Side-chain requirements of a minibinder directed at Dps

The target was the DNA-binding ferritin-like protein Dps, which protects against oxidative damage, taken as this sequence: MLADNLKTLLATSVSLYVKAANFHWNIEGPNFPQYHEFLGDFYGEIYATIDTIAEYIRALDQYAPASLSRFAELTLIPDQTQQLSWDQMFTELLRDSNTTLDFLNTSFKVATNEDQQGIANFLAERIDAMQKHNWMMRSILKMSKA

The starting design was a minibinder of 72 residues: RRRRRRRRSRRERRIAEILIEIADIILAILTEMIAAAADDDDDDDEEYARLNDLWITVAKLRNRPIIFLQQQ

The site combined a helical surface of the target, including Asn5, Asp102, Phe103, Thr106, Lys109 and Val110, with a stretch running from Glu73 and Leu74 into a loop bearing Leu76 and Pro78. The binder's second helix made most of the starting contacts, while Ile34 and Ala38 of its first helix rested on target Thr106 and Lys109, respectively. All structures were computed rather than measured, as was each effect, which came from comparing predicted interfaces. Every design was built from, and judged against, the best one so far, termed the incumbent. Mutations always refer to the binder.

Lys60→Arg, in the second helix, left predicted binding essentially unchanged. The lysine had lain against target Leu74 and hydrogen-bonded to the backbone of Glu73. Arginine kept the packing but bonded instead to target Thr8 and the Leu74 backbone, while binder Tyr48 lost a hydrogen bond to the backbone of target Val110. These changes may have offset one another, and the starting design remained the incumbent.

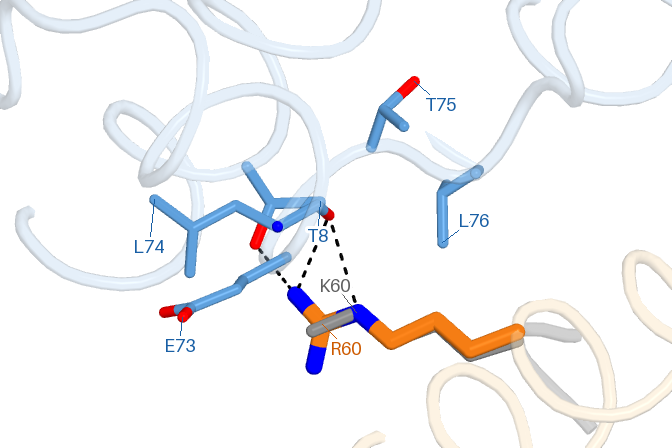
Lys60→Arg, with the old side chain in gray, the new one in orange, and target Thr8, Glu73, Leu74, Thr75 and Leu76 in blue. The close-ups each come from a single predicted structure, whose polar contacts are dashed; the text counts only contacts that most of the models share.

Gln70→Val, near the end of the second helix, caused a large predicted loss. The glutamine had only grazed the target around Asp79, Gln80 and Arg95, and the variant could not be placed reliably, so the contacts did not explain the effect. Valine's branched side chain is poorly suited to helices and cannot form hydrogen bonds, either of which may have mattered.

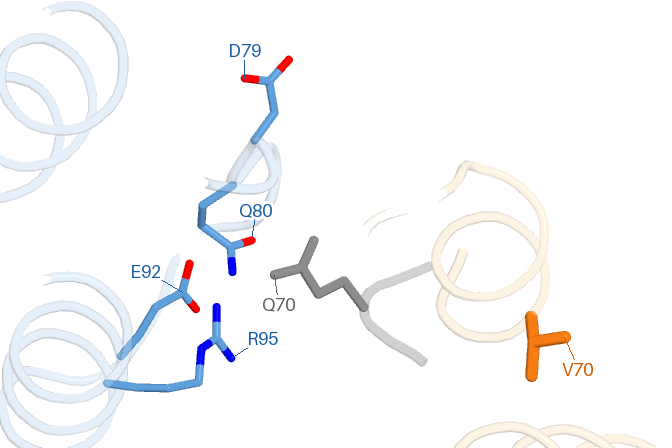
Gln70→Val, overlaid on the incumbent's pose, beside target Asp79, Gln80, Glu92 and Arg95.

With Lys60→Arg + Asn63→Ser + Gln71→Asn, all in the second helix, predicted binding was weaker, and the binder's position became uncertain. Binder Asn63 had hydrogen-bonded to the backbone of target Leu76 and touched Pro78, whereas binder Gln71 had no consistent partner. Since Arg60 alone had been neutral, the shorter reach of serine was a plausible cause, although this design did not isolate it.

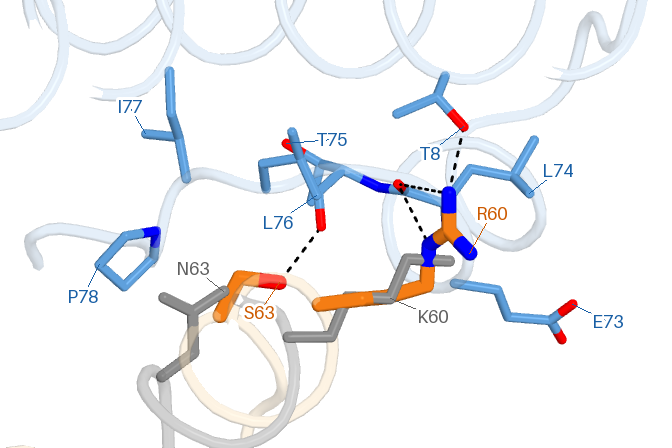
Lys60→Arg and Asn63→Ser with target Thr8 and the stretch from Glu73 to Pro78.

Lys60→Phe made predicted affinity fall sharply. No dependable arrangement of the complex emerged, but a phenyl ring could not have replaced the lysine's hydrogen bond to the backbone of target Glu73. The nearby target Leu74 was apparently not enough to make this a good place for an aromatic group.

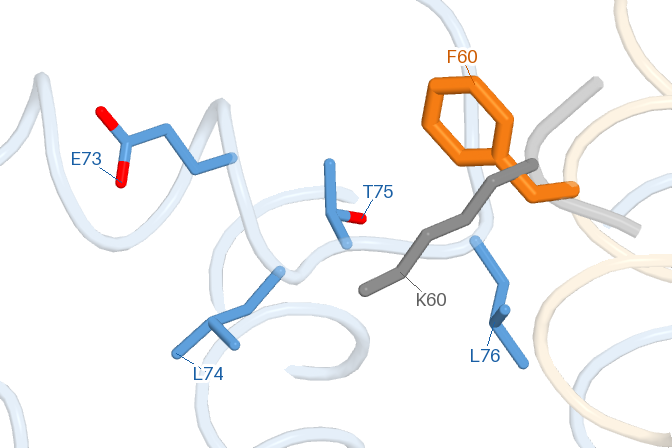
Lys60→Phe beside target Glu73, Leu74, Thr75 and Leu76.

Lys60→Trp also produced a large predicted loss and left the binding geometry unresolved. Tryptophan can donate a hydrogen bond, but only from a bulky, rigid ring. Together, the substitutions at this position suggested a preference for a flexible, positively charged chain that could lie along target Leu74 and still reach the backbone.

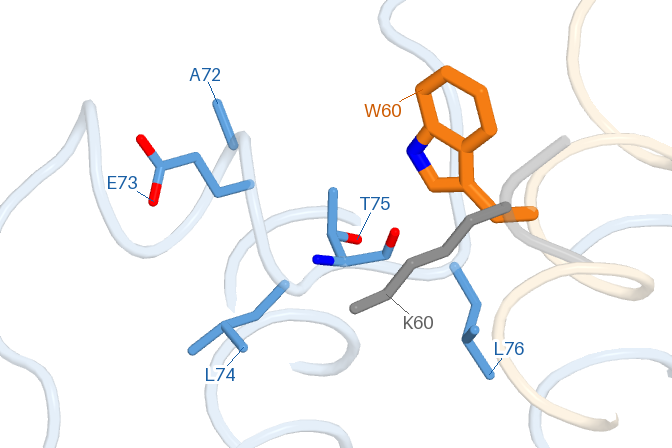
Lys60→Trp against the target stretch from Ala72 to Leu76.

Under Ala35→Asp + Asn52→Asp + Lys60→Arg, the modelled interface deteriorated severely, and the starting design was again retained. Ala35, in the binder's first helix, had scarcely reached target Lys109. Asn52, in its second, had hydrogen-bonded to target Asn5 while touching Met1 and Thr106. An added carboxylate may have been costly to shield from water, but without a trustworthy structure or separate tests neither aspartate could be singled out.

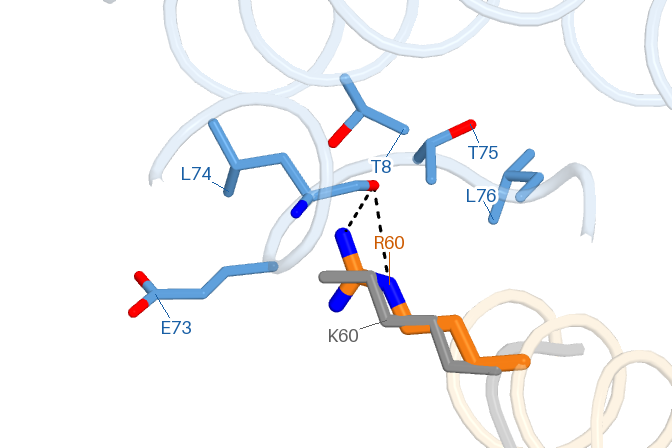
The Lys60→Arg component of this design, with target Thr8 and Glu73 to Leu76.

Ala35→Asp alone gave a predicted gain and became the incumbent. Where alanine had made only glancing contact, aspartate formed a salt bridge with target Lys109, and this pairing of opposite charges was the likely source of the benefit. Binder Tyr48 also gained contact with target Met1 and lost its hydrogen bond to the Thr106 backbone. In hindsight, Asn52→Asp became the main suspect in the preceding design.

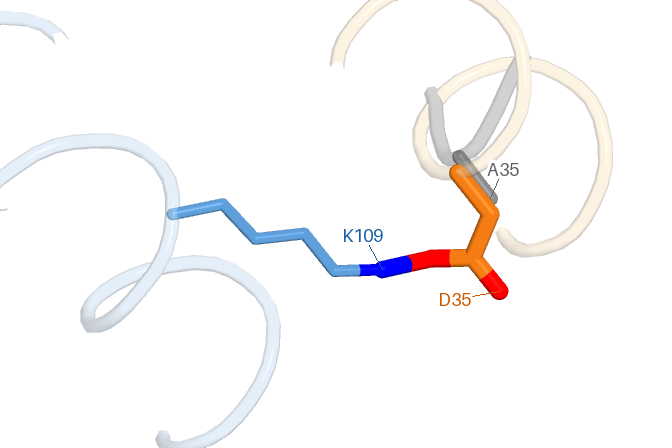
Ala35→Asp beside target Lys109.

The combination Asp35→Thr + Asn63→Gly + Gln70→Met was expected to hurt badly. It removed three side chains with polar contacts in the incumbent: Asp35 paired with target Lys109, Asn63 bonded to the backbone of target Leu76, and Gln70 by now bonded to that of target Asp79. Glycine may also have loosened the helix. The variant had no well-defined placement, and the share of each mutation remained unknown.

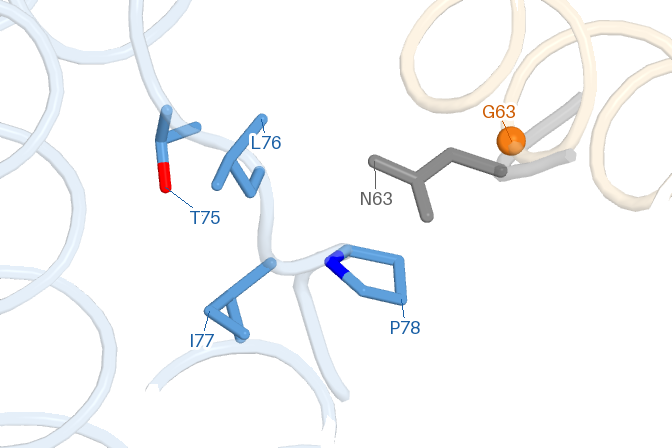
Asn63→Gly, superimposed on the incumbent's pose, with target Thr75, Leu76, Ile77 and Pro78.

Predicted binding was far weaker for Trp55→Phe + Ile56→Leu + Lys60→Phe. In the middle of the binder's second helix, Trp55 had spanned target Leu76, Asp102 and Phe103, and its neighbour Ile56 had also met target Phe103. A smaller ring and a differently branched chain might have covered this largely nonpolar patch less well. However, the new contacts could not be assigned, and Phe60 had already caused a large predicted loss by itself.

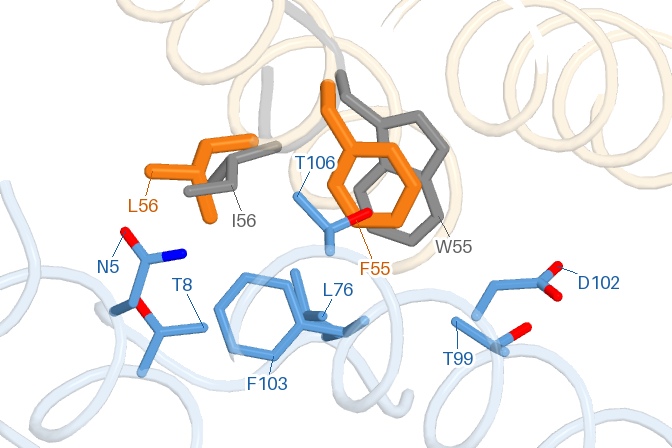
Trp55→Phe and Ile56→Leu among target residues including Leu76, Asp102 and Phe103.

Asn63→Ser on its own lowered predicted affinity steeply, leaving the binder without a clear position. Serine is polar but shorter than asparagine, and probably could not both reach the backbone of target Leu76 and rest against Pro78. This supported the suspicion raised by the earlier triple mutant containing Ser63, although the predicted loss there had been smaller.

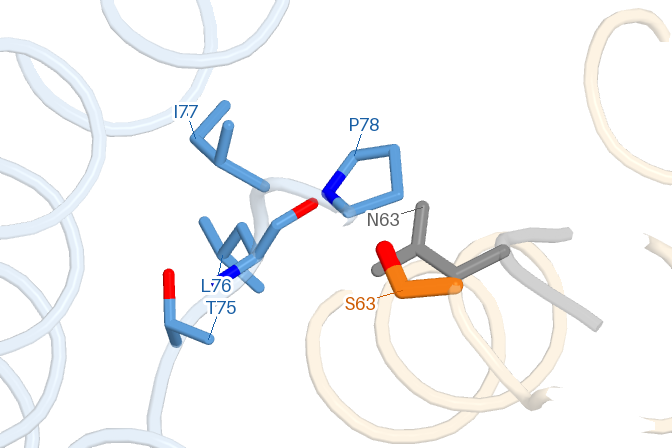
Asn63→Ser, laid over the incumbent's pose, beside the target loop from Thr75 to Pro78.

Asn52→Phe led to a marked deterioration of the modelled interface. The incumbent's asparagine had touched target Met1 and hydrogen-bonded to Asn5. Phenylalanine could not make that bond and may have crowded the site, though its placement was too uncertain to tell. Taken with the design containing Asp52, this suggested that a compact, neutral amide suited the position.

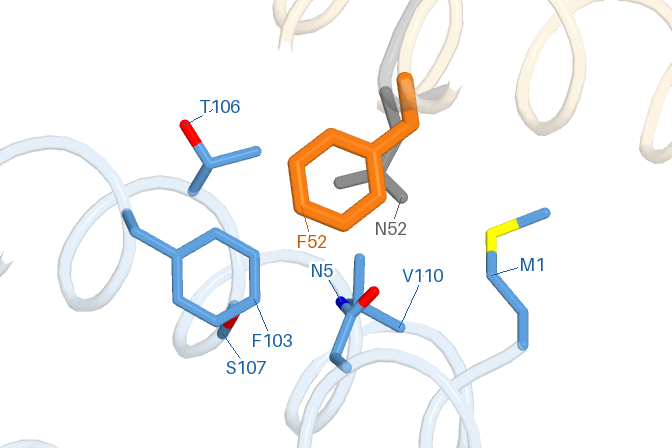
Asn52→Phe with target residues including Met1, Asn5, Phe103 and Thr106.

A large predicted loss followed Ile34→Gln + Trp55→Leu + Ile67→Leu. Binder Ile34 had rested on target Thr106, Trp55 on the patch around target Phe103, and Ile67, late in the second helix, on target Pro78. The mutations made the first polar, shrank the second and reshaped the third. Any of these could have disturbed the packing, and no reliable complex was available to distinguish them.

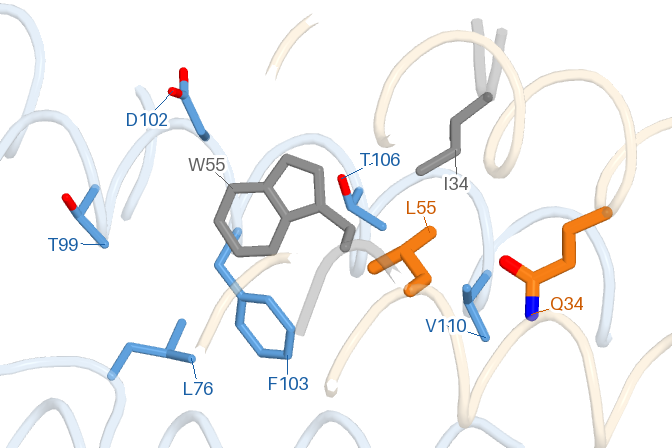
Trp55→Leu and Ile34→Gln near target Leu76, Asp102, Phe103 and Thr106.

For Asp35→Gly + Trp55→Met + Ile56→Leu, predicted affinity fell far below that of the incumbent, and the binding mode was unclear. Glycine removed the charge that had paired with target Lys109, while flexible methionine offered less flat surface to target Leu76 and Phe103 than tryptophan had. Replacing Trp55 had thus repeatedly accompanied large predicted losses, but always alongside other mutations, so its importance remained an inference.

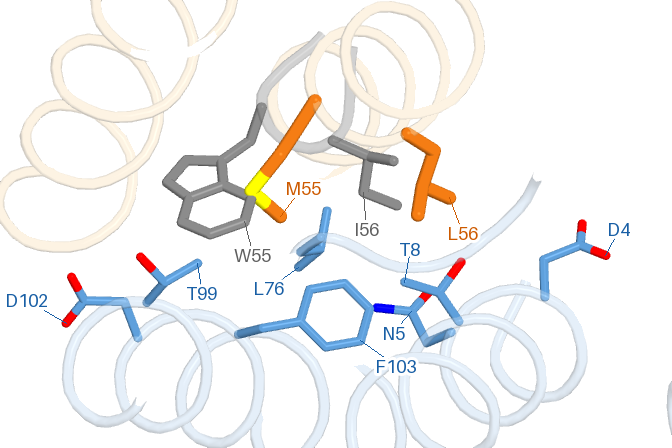
Trp55→Met and Ile56→Leu with target residues including Asn5, Leu76, Asp102 and Phe103.

Thr31→Ser + Arg62→Lys + Ile67→Ala greatly weakened predicted binding. Thr31, in the binder's first helix, had no stable contact, but Arg62 in the second had hydrogen-bonded to target Thr99, and binder Ile67 had covered target Pro78. Lysine kept the charge without arginine's branched array of donors, and alanine gave up most of the packing surface. Either seemed a reasonable explanation, though the variant's own contacts were undetermined.

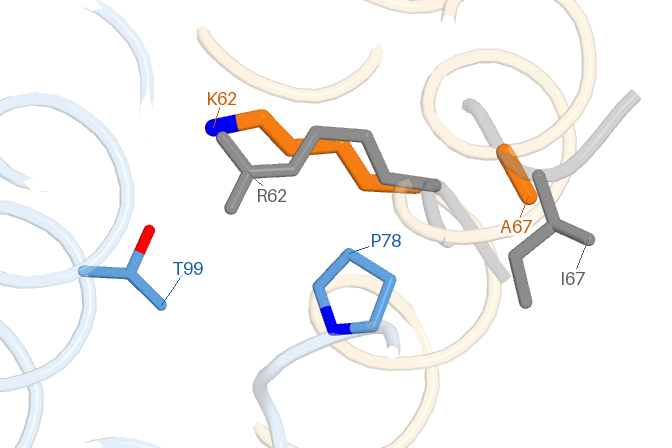
Arg62→Lys and Ile67→Ala with target Pro78 and Thr99.

The single mutation Arg62→Asn was expected to hurt severely, so the design carrying only Ala35→Asp stayed the incumbent. The binder could no longer be positioned with confidence. Asparagine was probably too short to maintain the hydrogen bond to target Thr99, and the loss of positive charge may have contributed.

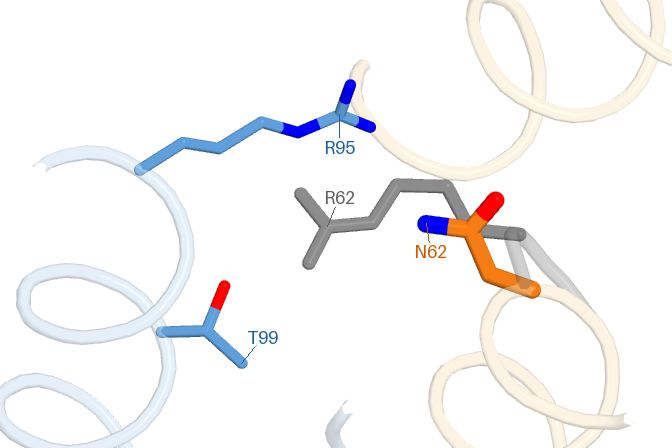
Arg62→Asn beside target Arg95 and Thr99.

With Thr31→Leu, the modelled interface improved, and the mutation joined Asp35 in a new incumbent. Threonine had made no lasting contact, whereas leucine reached from the first helix to lie against target Asp102, a residue also touched by binder Trp55. Even a charged residue offers carbon atoms for packing, and leucine plausibly extended the buried surface there. Its greater tendency to form helices may also have helped.

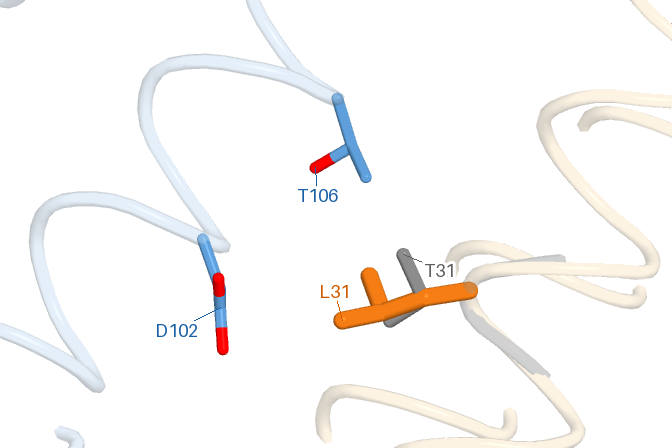
Thr31→Leu beside target Asp102 and Thr106.

Arg6→Ser + Ile18→Glu + Tyr48→Leu raised predicted affinity, and all three mutations were kept. Binder positions 6, in a loop, and 18, in the first helix, had no persistent target contact before or after. In the second helix, Tyr48 had lain against target Lys109 and Val110, whereas leucine met Val110 and Asn113, and binder Asn52 regained contact with target Thr106. A closer fit of the smaller side chain was one reading, but the other two mutations lowered the binder's net charge and could have contributed indirectly.

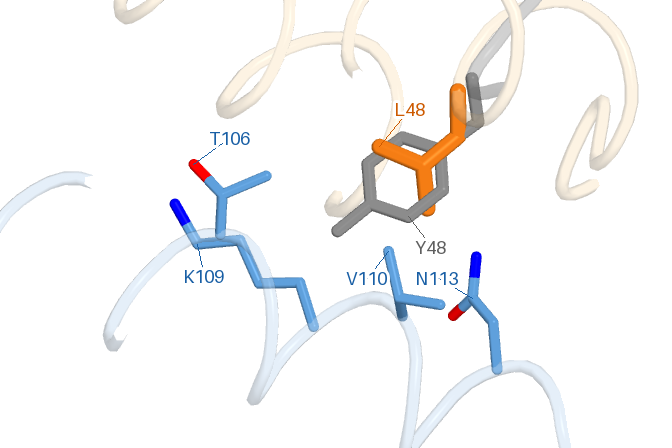
Tyr48→Leu with target Thr106, Lys109, Val110 and Asn113.

This design was the best overall, differing from the start by Arg6→Ser + Ile18→Glu + Thr31→Leu + Ala35→Asp + Tyr48→Leu. Its predicted binding was far stronger than that of the starting design, and its interface was modelled with confidence.

Its sequence was: RRRRRSRRSRRERRIAEELIEIADIILAILLEMIDAAADDDDDDDEELARLNDLWITVAKLRNRPIIFLQQQ

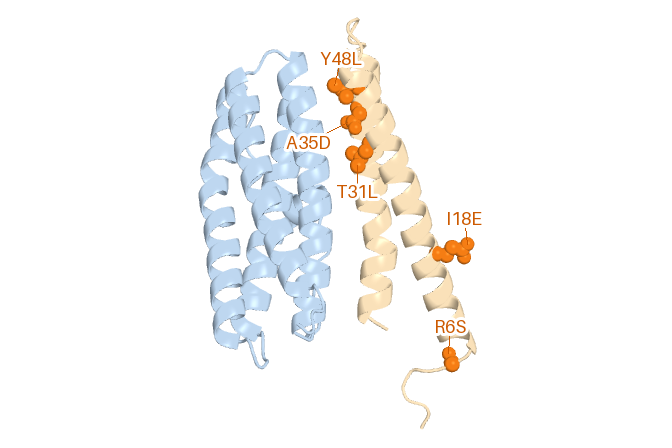
The whole final complex, with the target in pale blue, the binder in pale orange and the side chains that differ from the start as orange spheres.

Overall, the predictions favored a binder that preserved the core of its second helix and added contacts from its first. Facing the target's helices, they favored an acidic side chain at binder position 35 for target Lys109 and a leucine at 31 against target Asp102. Nonpolar packing came from binder Trp55 and Ile56 around target Phe103, Ile34 on target Thr106, Leu48 on target Val110 and Asn113, and Ile66 and Ile67 on target Pro78, although none of these positions was tested alone.

The predictions also favored polar side chains of suitable length: binder Asn52 for target Asn5, lysine or arginine at 60 for the target backbone at Glu73 or Leu74, Arg62 for target Thr99, Asn63 for the backbone of target Leu76, and Gln70 for target Asp79 and Gln80. They argued against aromatic rings at binder positions 52 and 60, shorter side chains at 62 and 63, and valine at 70. On this surface, added hydrophobic bulk was expected to help where it created a new contact, and to hurt where it replaced a hydrogen-bonding side chain such as Asn52 or Lys60.